# Designing a minibinder for TonB

The target is the energy transducer TonB from a Bacteroidia bacterium: MKRLSFILLLIGFSLSVHAQDETTEGIVYRIAEVNPAFPGGEGALANFLRENIEYPAFSREEDIEGEVFVQFVVNSDGRISNIELLKGIGGGCDEEAMRVVGIMPDWIPGENNGVLVNVYFVLPINFRLY

The starting binder has 84 residues: QKPPINGGALTEEELIKLLADVLIDRIYKAAKKLGISSEEIIKELKEIAENGDDVDAKIFKYILKKMKKEGVTDFNEFVKKLRQ

The two are predicted to dock like this:
């Protein structure tokens, strides 16, 4: 019988926190030879975030700023799944970051050895007041 | 008015650091609830760190290296140091 370590369980639990999201079938790589990408590239991703993120009123009034880190799986078919908050700043920003990731179009999948694979992606979303 | 947004992939080193910080906190909280000792935590970190070259192993090597740099051998004291 294979003995599961307490820490390995935490890794699995940590990566599968949102029961409401569709789960990925099969192996998910943490890093791929070719990273997944937002359709249109990093500029398109930045524009998408700018167009869709609404700074929460509470955070704006309380001067809450910082980076929110959202992890999700880019599946081999481009679907986004397994959306999880890794690190947040509160004030409603965490929820807003999660919401906007949840409405993204399909991504371009990552590759290993020329084969499309499921890959984690960690997206920093920076909330700043100017 | 829309806030400025920073997009893009983290480097492997940035990812390791971020995931290490998240896991340190989660390990501490779970170990406290389950009554898992510092010695048991460190044993498991070492086992995972020694049994691969993947990103998960690198995260645990990073945690152990950071503990060594801080001069602590007890995980609970390590967490207290980080929270200061």
């Amino acid at each position: 019988m294979k003995r599961l370590s307490f820490i390995l369980l935490l890794i699995g639990f940590s990566l599968s926190v949102h029961a409401q999201d569709e789960t990925t079938e099969g192996i998910v790589y943490r890093i791929a030879e070719v990273n997944p990408a937002f359709p249109g590239g990093e500029g398109a991703l930045a524009n998408f975030l700018r167009e869709n993120i609404e700074y929460p009123a509470f955070s704006r009034e309380e001067d809450i700023e910082g980076e929110v880190f959202v992890q999700f799986v880019v599946n081999s078919d481009g679907r986004i799944s397994n959306i999880e908050l890794l690190k947040g700043i509160g004030g409603g920003c965490d929820e807003e970051a999660m919401r906007v990731v949840g409405i993204m179009p399909d991504w371009i999948p990552g590759e290993n050895n020329g084969v499309l694979v499921n890959v984690y992606f960690v997206l920093p979303i920076n909330f700043r007041l100017y | 008015q829309k806030p400025p947004i920073n997009g893009g992939a983290l480097t492997e080193e940035e990812l390791i650091k971020l995931l290490a910080d998240v896991l340190i906190d989660r390990i501490y909280k779970a170990a406290k609830k389950l009554g898992i000792s510092s010695e048991e935590i460190i044993k498991e970190l070492k086992e995972i760190a020694e049994n691969g070259d993947d990103v998960d192993a690198k995260i645990f090597k990073y945690i152990l290296k950071k503990m060594k740099k801080e001069g602590v051998t007890d995980f609970n004291e390590f967490v207290k140091k980080l929270r200061q």

The site spans the target's greasy N-terminal stretch, a loop bearing Arg30 and Ile31, and strands carrying Phe69, Glu84 and Val122. The binder meets it with a short strand, a loop and three helices. Every structure and outcome here comes from computation, with nothing measured. Each candidate is compared with the parent sequence, the best design so far.

## Candidate 1

Q: Say we introduce p.Asn6Ser and p.Ala9Ser. Binder Asn6 grazes target Glu67 and Asn126, while Ala9 rests on target Phe121. Gain, loss or no real change?

A: No real change is predicted. Ser6 forms a backbone hydrogen bond with target Asn126, and the similarly small Ser9 keeps its predecessor's contact.

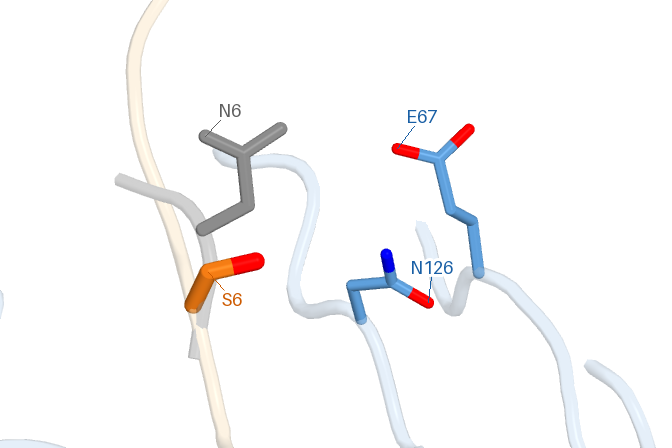
p.Asn6Ser beside target Glu67 and Asn126, with the old side chain gray, the new orange and target residues blue. Here and below, any dashes link polar atoms that lie close in one sampled model; a bond that most other predictions lack is treated as absent in the text.

## Candidate 2

Q: Binder Leu23 lies against target Ile11, and Ile41 brushes target Phe6 and Ile7. Which way, if any, do p.Leu23Pro and p.Ile41Thr move binding?

A: Sharply downward in the prediction, with no reliable docking. Proline may break the first helix, though threonine could also loosen the core.

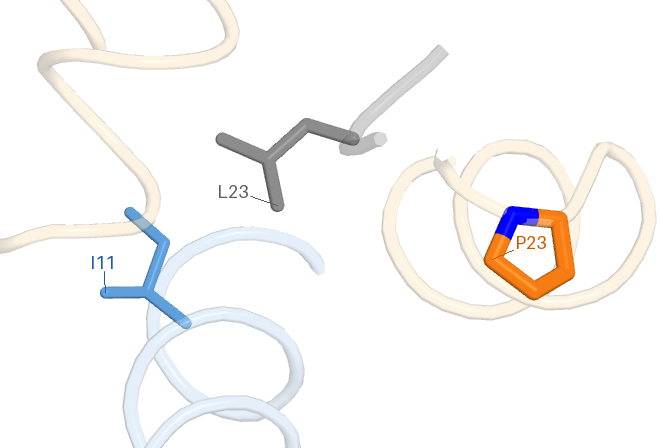
p.Leu23Pro overlaid on the parent's pose, with target Ile11.

## Candidate 3

Q: Binder Gln1 just reaches target Arg60. Does p.Gln1Arg strengthen binding?

A: No, predicted binding stays about the same. Arg1 only skims target Tyr130, finding no acidic partner.

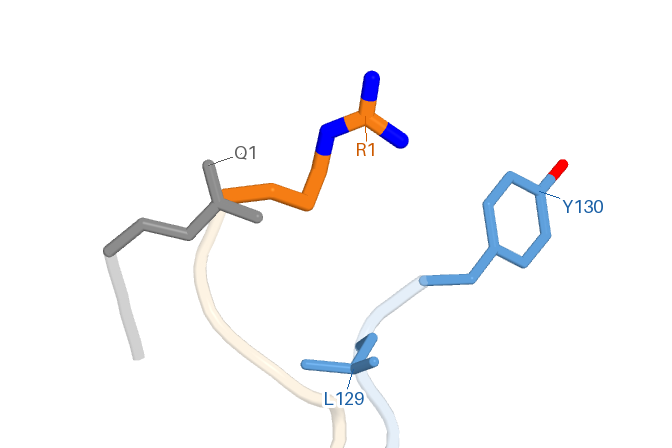
p.Gln1Arg near target Leu129 and Tyr130, with the old binder overlaid on the new pose.

## Candidate 4

Q: Binder Glu44 touches target Ser5 and hydrogen-bonds to the backbone of target Phe6 and Ile7. Does p.Glu44Asp outperform the parent sequence?

A: No, they are predicted to perform alike. Asp44 trades those bonds for a salt bridge to target Arg3, perhaps an even exchange. Binder Asp21 also pairs with target Lys87.

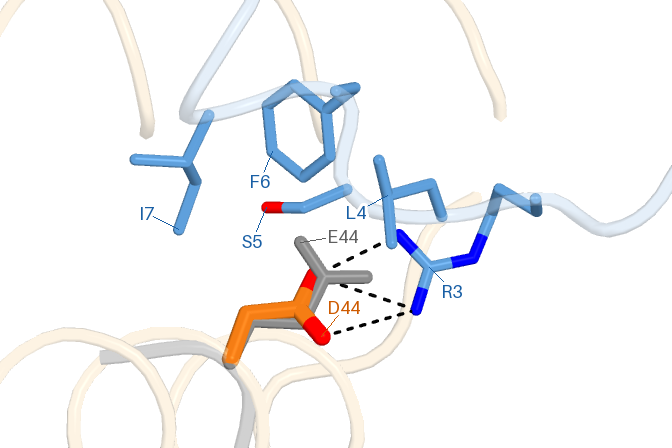
p.Glu44Asp beside target Arg3 through Ile7.

## Candidate 5

Q: Binder Ile27 and Leu45 both contact target Ile7, and Ile27 also meets target Phe6. Are p.Ile27Leu and p.Leu45Met likely to gain or lose affinity?

A: Neither; predicted affinity holds. Both shift toward target Leu4, Met45 only faintly, and binder Leu34 leaves target Phe6. This greasy stretch seems adaptable.

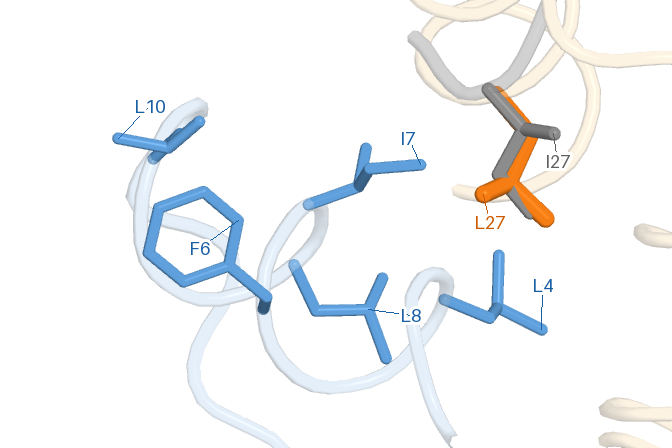
p.Ile27Leu near target Leu4, Phe6 and Ile7.

## Candidate 6

Q: Say we make p.Ile5Val and p.Phe60Trp. Binder Ile5 contacts target Leu49, and Phe60 contacts target Ile7 and Ile11. What happens to binding?

A: The model shows no real change. Val5 adds target Ile53 and a backbone bond to target Asn126, while Trp60 moves to target Leu8. Both remain hydrophobic, which probably suffices.

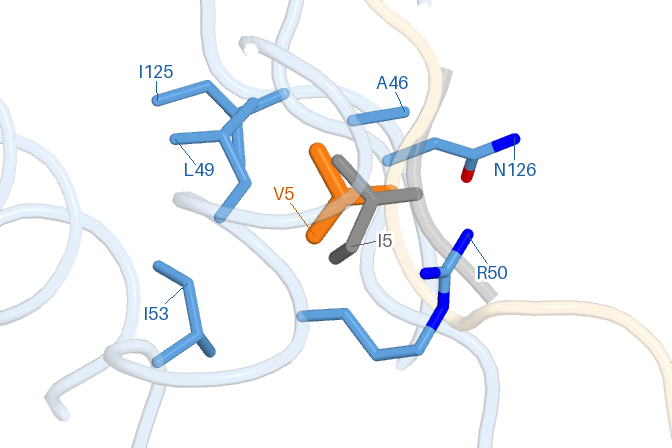
p.Ile5Val with target Leu49, Ile53 and Asn126.

## Candidate 7

Q: Binder Ile27 sits against target Phe6 and Ile7. In what direction does p.Ile27Val move binding?

A: Predicted binding stays put. Val27 merely brushes target Leu4, Leu8 and Ile11, suggesting that isoleucine's packing contributes little.

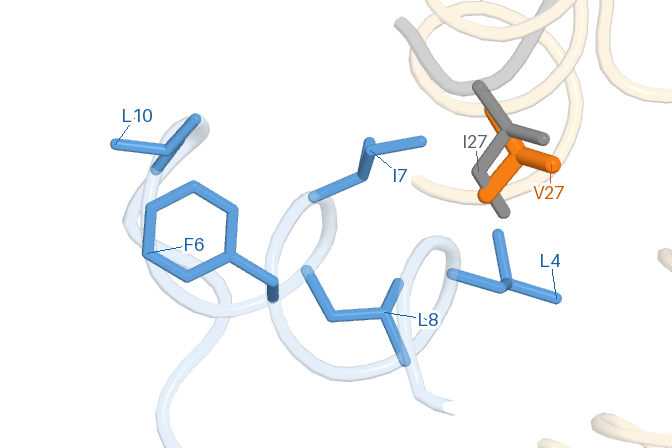
p.Ile27Val near target Leu4, Phe6, Ile7 and Leu8.

## Candidate 8

Q: Binder Val22 covers target Leu86, and Asp56 pairs with target Arg30. Do p.Val22Asn and p.Asp56Gln strengthen binding?

A: No, predicted binding is far weaker, and the binder's placement becomes uncertain. Putting an amide against leucine or removing the charge opposite arginine could each be responsible.

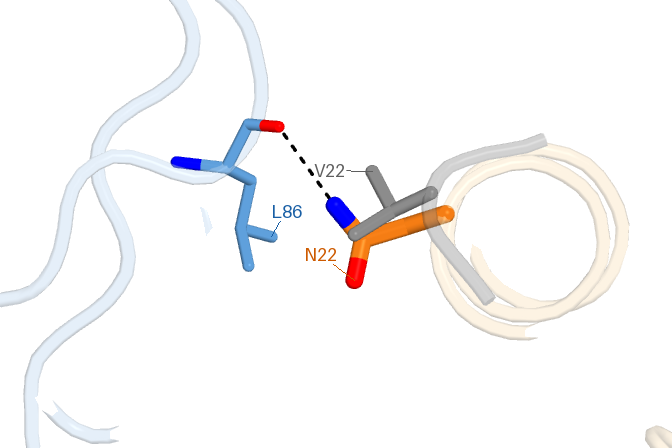
p.Val22Asn with target Leu86.

## Candidate 9

Q: Binder Ala31 scarcely meets target Phe6. Does p.Ala31His outperform the parent sequence?

A: No, their computed binding is similar. His31 makes no lasting target contact, so this position appears peripheral.

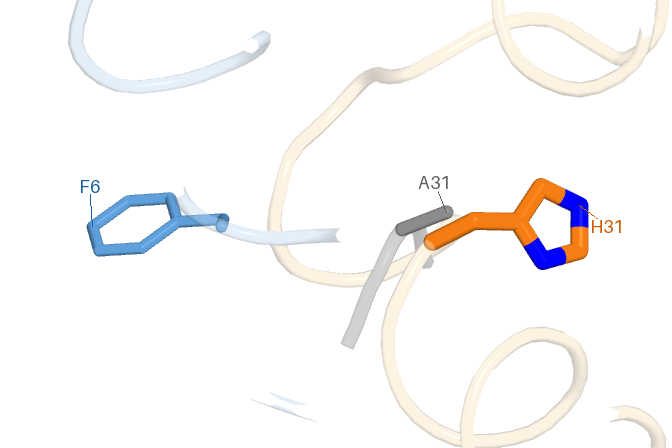
p.Ala31His with target Phe6.

## Candidate 10

Q: Binder Pro4, in the strand, leans on target Arg128, and Ala9, in the loop, on target Phe121. Should p.Pro4Ile and p.Ala9Tyr gain or lose affinity?

A: A gain is predicted, making this the parent sequence. Ile4 bonds backbone to backbone with target Arg128 and packs against target Tyr130. Tyr9 nestles among target Glu42, Leu45 and Phe121, hydrogen-bonding to Glu42 and the backbone of target Phe38. Binder Asn6 also gains a backbone bond to target Asn126.

Isoleucine supplies the backbone NH that proline lacks, plausibly improving strand pairing, while tyrosine fills space alanine cannot. Either or both may account for the gain.

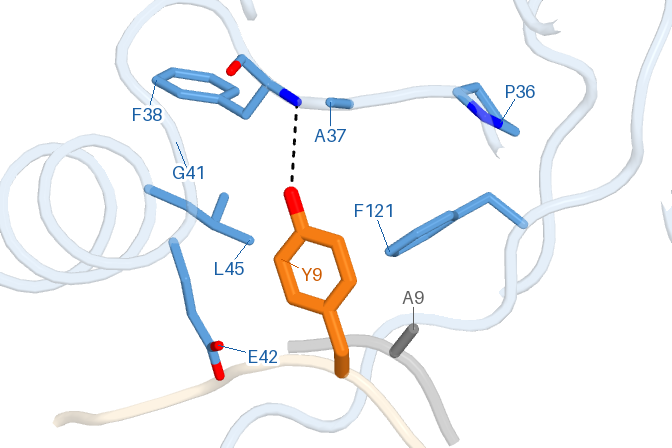
p.Ala9Tyr among target Phe38, Glu42, Leu45 and Phe121.

## Candidate 11

Q: Say we try p.Leu18Lys and p.Arg26Glu. Binder Leu18 contacts target Phe69 and Lys87, and Arg26 pairs with target Glu84. Gain, loss or neither?

A: A large predicted loss, leaving no trustworthy binding arrangement. Repulsion is plausible at both positions, with lysine facing lysine and glutamate facing glutamate.

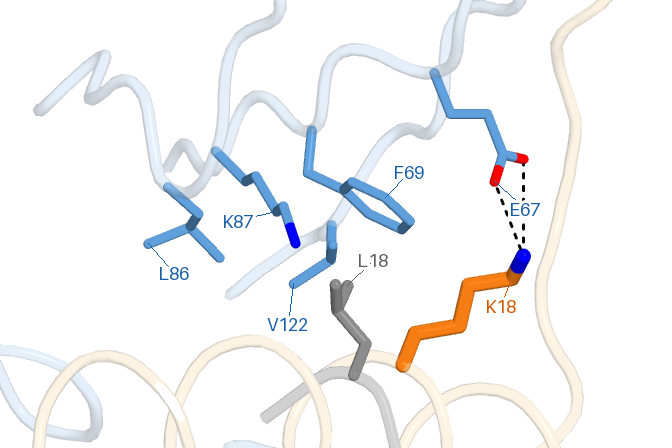
p.Leu18Lys near target Phe69 and Lys87.

## Candidate 12

Q: Binder Asn6 now shares a backbone bond with target Asn126. Where does p.Asn6Ser alone move binding?

A: Upward in the model, and Ser6 is carried forward. The same bond persists, so the contacts leave the gain unexplained. Candidate 1's neutral result came with a different parent and a second substitution.

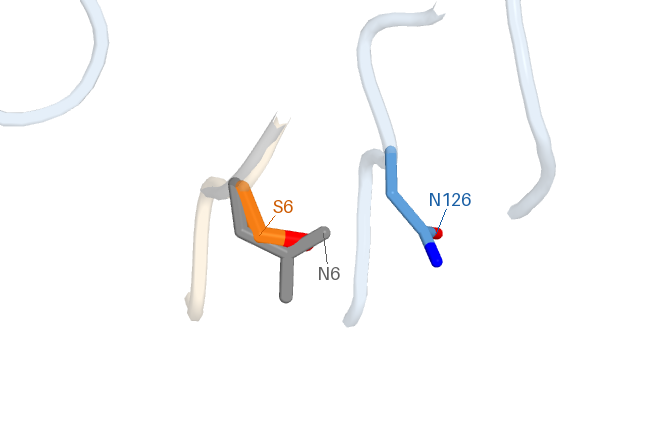
p.Asn6Ser opposite target Asn126.

## Candidate 13

Q: Binder Asp56, in the third helix, currently touches target Leu15. Does p.Asp56Glu strengthen binding?

A: No, computed binding is about unchanged. Glu56 keeps the charge but has no persistent partner, so the lost contact seems dispensable.

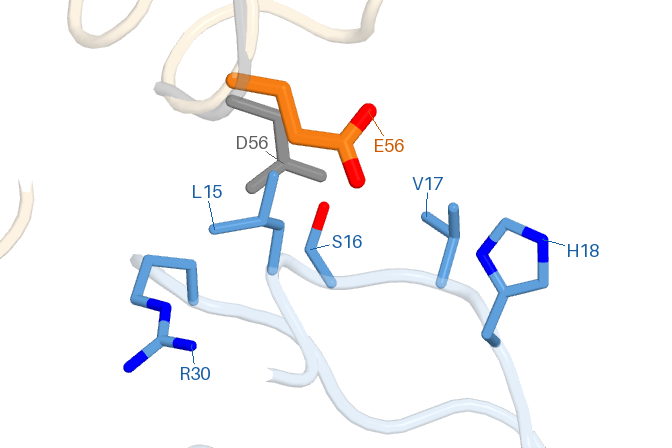
p.Asp56Glu near target Leu15, Ser16 and Arg30.

## Candidate 14

Q: Binder Gln1 grazes target Leu129 and Tyr130, while Tyr9 engages target Phe38, Glu42, Leu45 and Phe121. Do p.Gln1Ala and p.Tyr9Leu outperform the parent sequence?

A: No, they underperform in the prediction. Ala1 loses touch, and Leu9 retains only target Phe121. Binder Ile4 and Leu10 also lose packing contacts. Tyrosine's missing ring and hydrogen bonds are the likelier cause, since Gln1 touches so little.

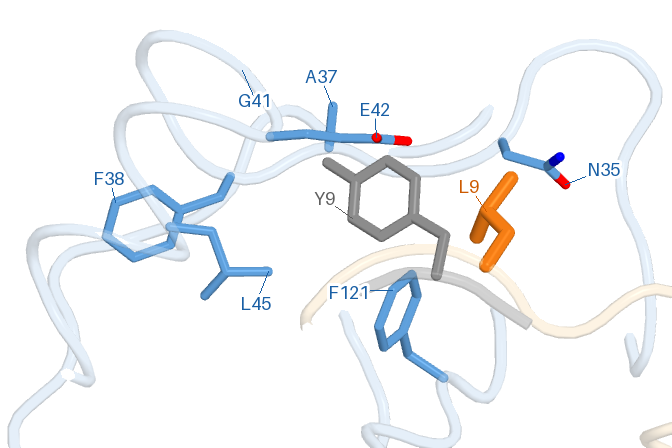
p.Tyr9Leu among target Phe38, Glu42, Leu45 and Phe121.

## Candidate 15

Q: Binder Leu18, in the first helix, rests on target Phe69. Is p.Leu18Ile likely to gain or lose affinity?

A: It gains predicted affinity and becomes the parent sequence. Ile18 contacts target Phe69 and Lys87. Its branching may fit better, although leucine also reaches Lys87 in an earlier parent.

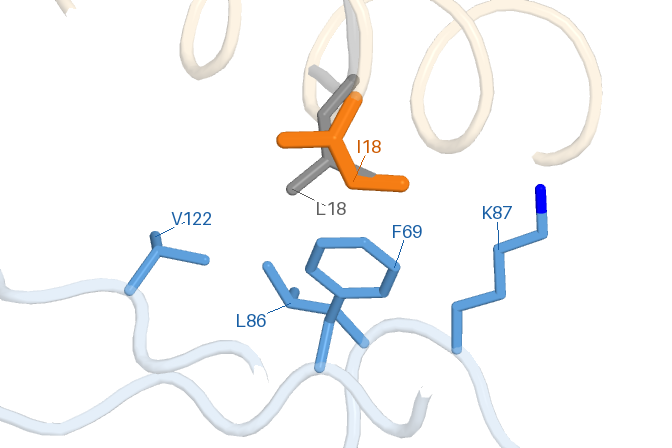
p.Leu18Ile with target Phe69 and Lys87.

## Candidate 16

Q: Say we introduce p.Leu15Gly and p.Asp21Glu. Binder Leu15 packs against target Ile31 and Val122, and Asp21 lightly touches target Lys87. How does binding respond?

A: With a predicted loss. Glu21 forms a salt bridge to target Lys87, but Gly15 makes no stable contact. Glycine probably leaves a hydrophobic gap and weakens the helix, outweighing that bridge.

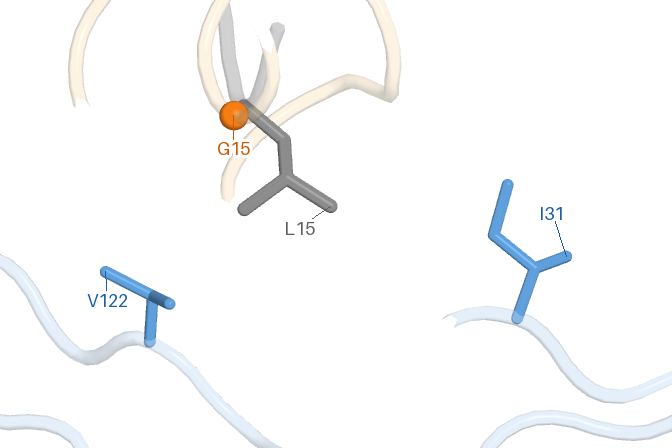
p.Leu15Gly with target Ile31 and Val122.

## Candidate 17

Q: Binder Leu10 contacts target Phe69, Val122 and Pro124, while Ile18 contacts target Phe69 and Lys87. Which way do p.Leu10Gln and p.Ile18Leu move binding?

A: Downward, the model predicts. Gln10 keeps only target Pro124, and Leu18 only target Phe69. Polar glutamine probably suits this greasy patch poorly, but undoing candidate 15 may also explain the decline.

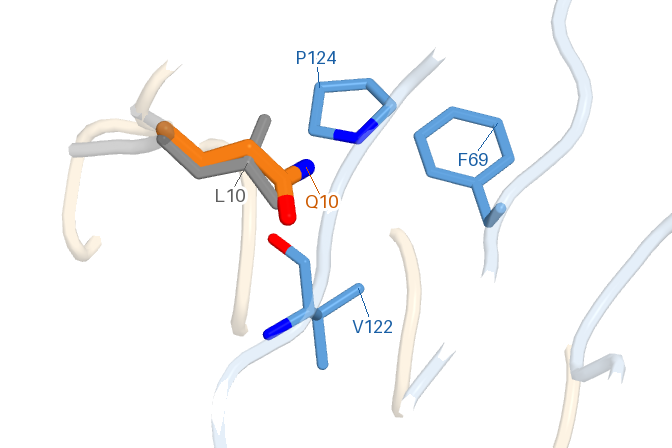
p.Leu10Gln with target Phe69, Val122 and Pro124.

## Candidate 18

Q: Binder Gln1 touches target Tyr130, Thr11 has no regular partner, and Ile27 touches target Leu8. Do p.Gln1Arg, p.Thr11Asn and p.Ile27Tyr strengthen binding?

A: Yes, predicted binding strengthens, and all three are kept. Arg1 forms salt bridges with target Asp63 and Glu65 and bonds to the backbone of target Leu129. Tyr27 spreads across target Ile7, Leu8 and Ile11, while Asn11 stays unengaged.

No substitution can be credited alone. Arg1 makes little difference in candidate 3, so the strand changes since then may help it reach the acids.

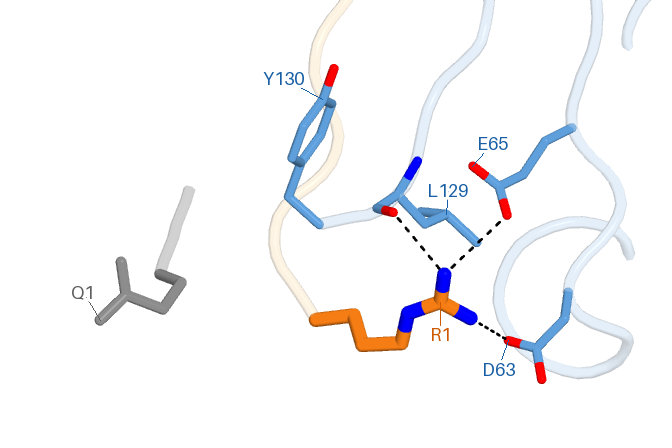
p.Gln1Arg near target Asp63, Glu65, Leu129 and Tyr130, with the old binder overlaid on the new pose.

## What the predictions favor

Candidate 18 is the best design overall, with a confidently modelled interface and far better predicted binding than the start. It carries p.Gln1Arg, p.Pro4Ile, p.Asn6Ser, p.Ala9Tyr, p.Thr11Asn, p.Leu18Ile and p.Ile27Tyr.

Its sequence is: RKPIISGGYLNEEELIKILADVLIDRYYKAAKKLGISSEEIIKELKEIAENGDDVDAKIFKYILKKMKKEGVTDFNEFVKKLRQ

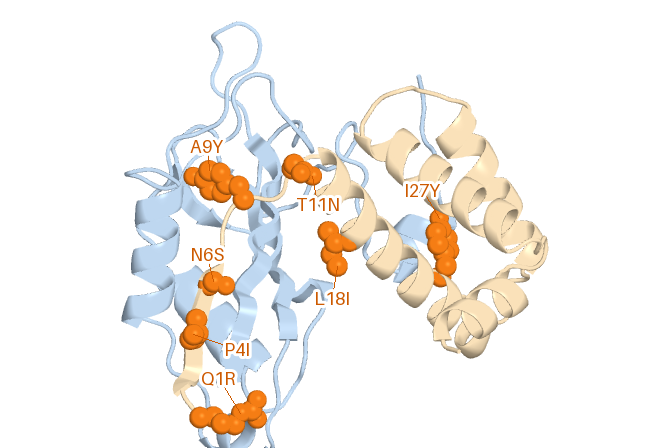
The final complex, with target pale blue, binder pale orange and side chains that differ from the start as orange spheres.

The predictions favor a binder strand whose positions 2, 4 and 6 pair through the backbone with target Tyr130, Arg128 and Asn126, with serine preferred to asparagine at 6. They favor tyrosine at binder position 9, which can both pack and hydrogen-bond, and hydrophobic side chains at 10, 15, 18 and 22 over target Phe69, Val122, Ile31 and Leu86. Isoleucine beats leucine at 18.

Around that core, the best model matches charges: binder Arg1 with target Asp63 and Glu65, binder Arg26 with target Glu84, and binder Asp21 and Asp56 with target Lys87 and Arg30. Binder positions 27, 31 and 44 appear more tolerant.

The models argue against helix-breaking proline or glycine, polar residues on the hydrophobic patches, and like charges facing each other. Each warning rests on paired substitutions, so the individual costs remain uncertain.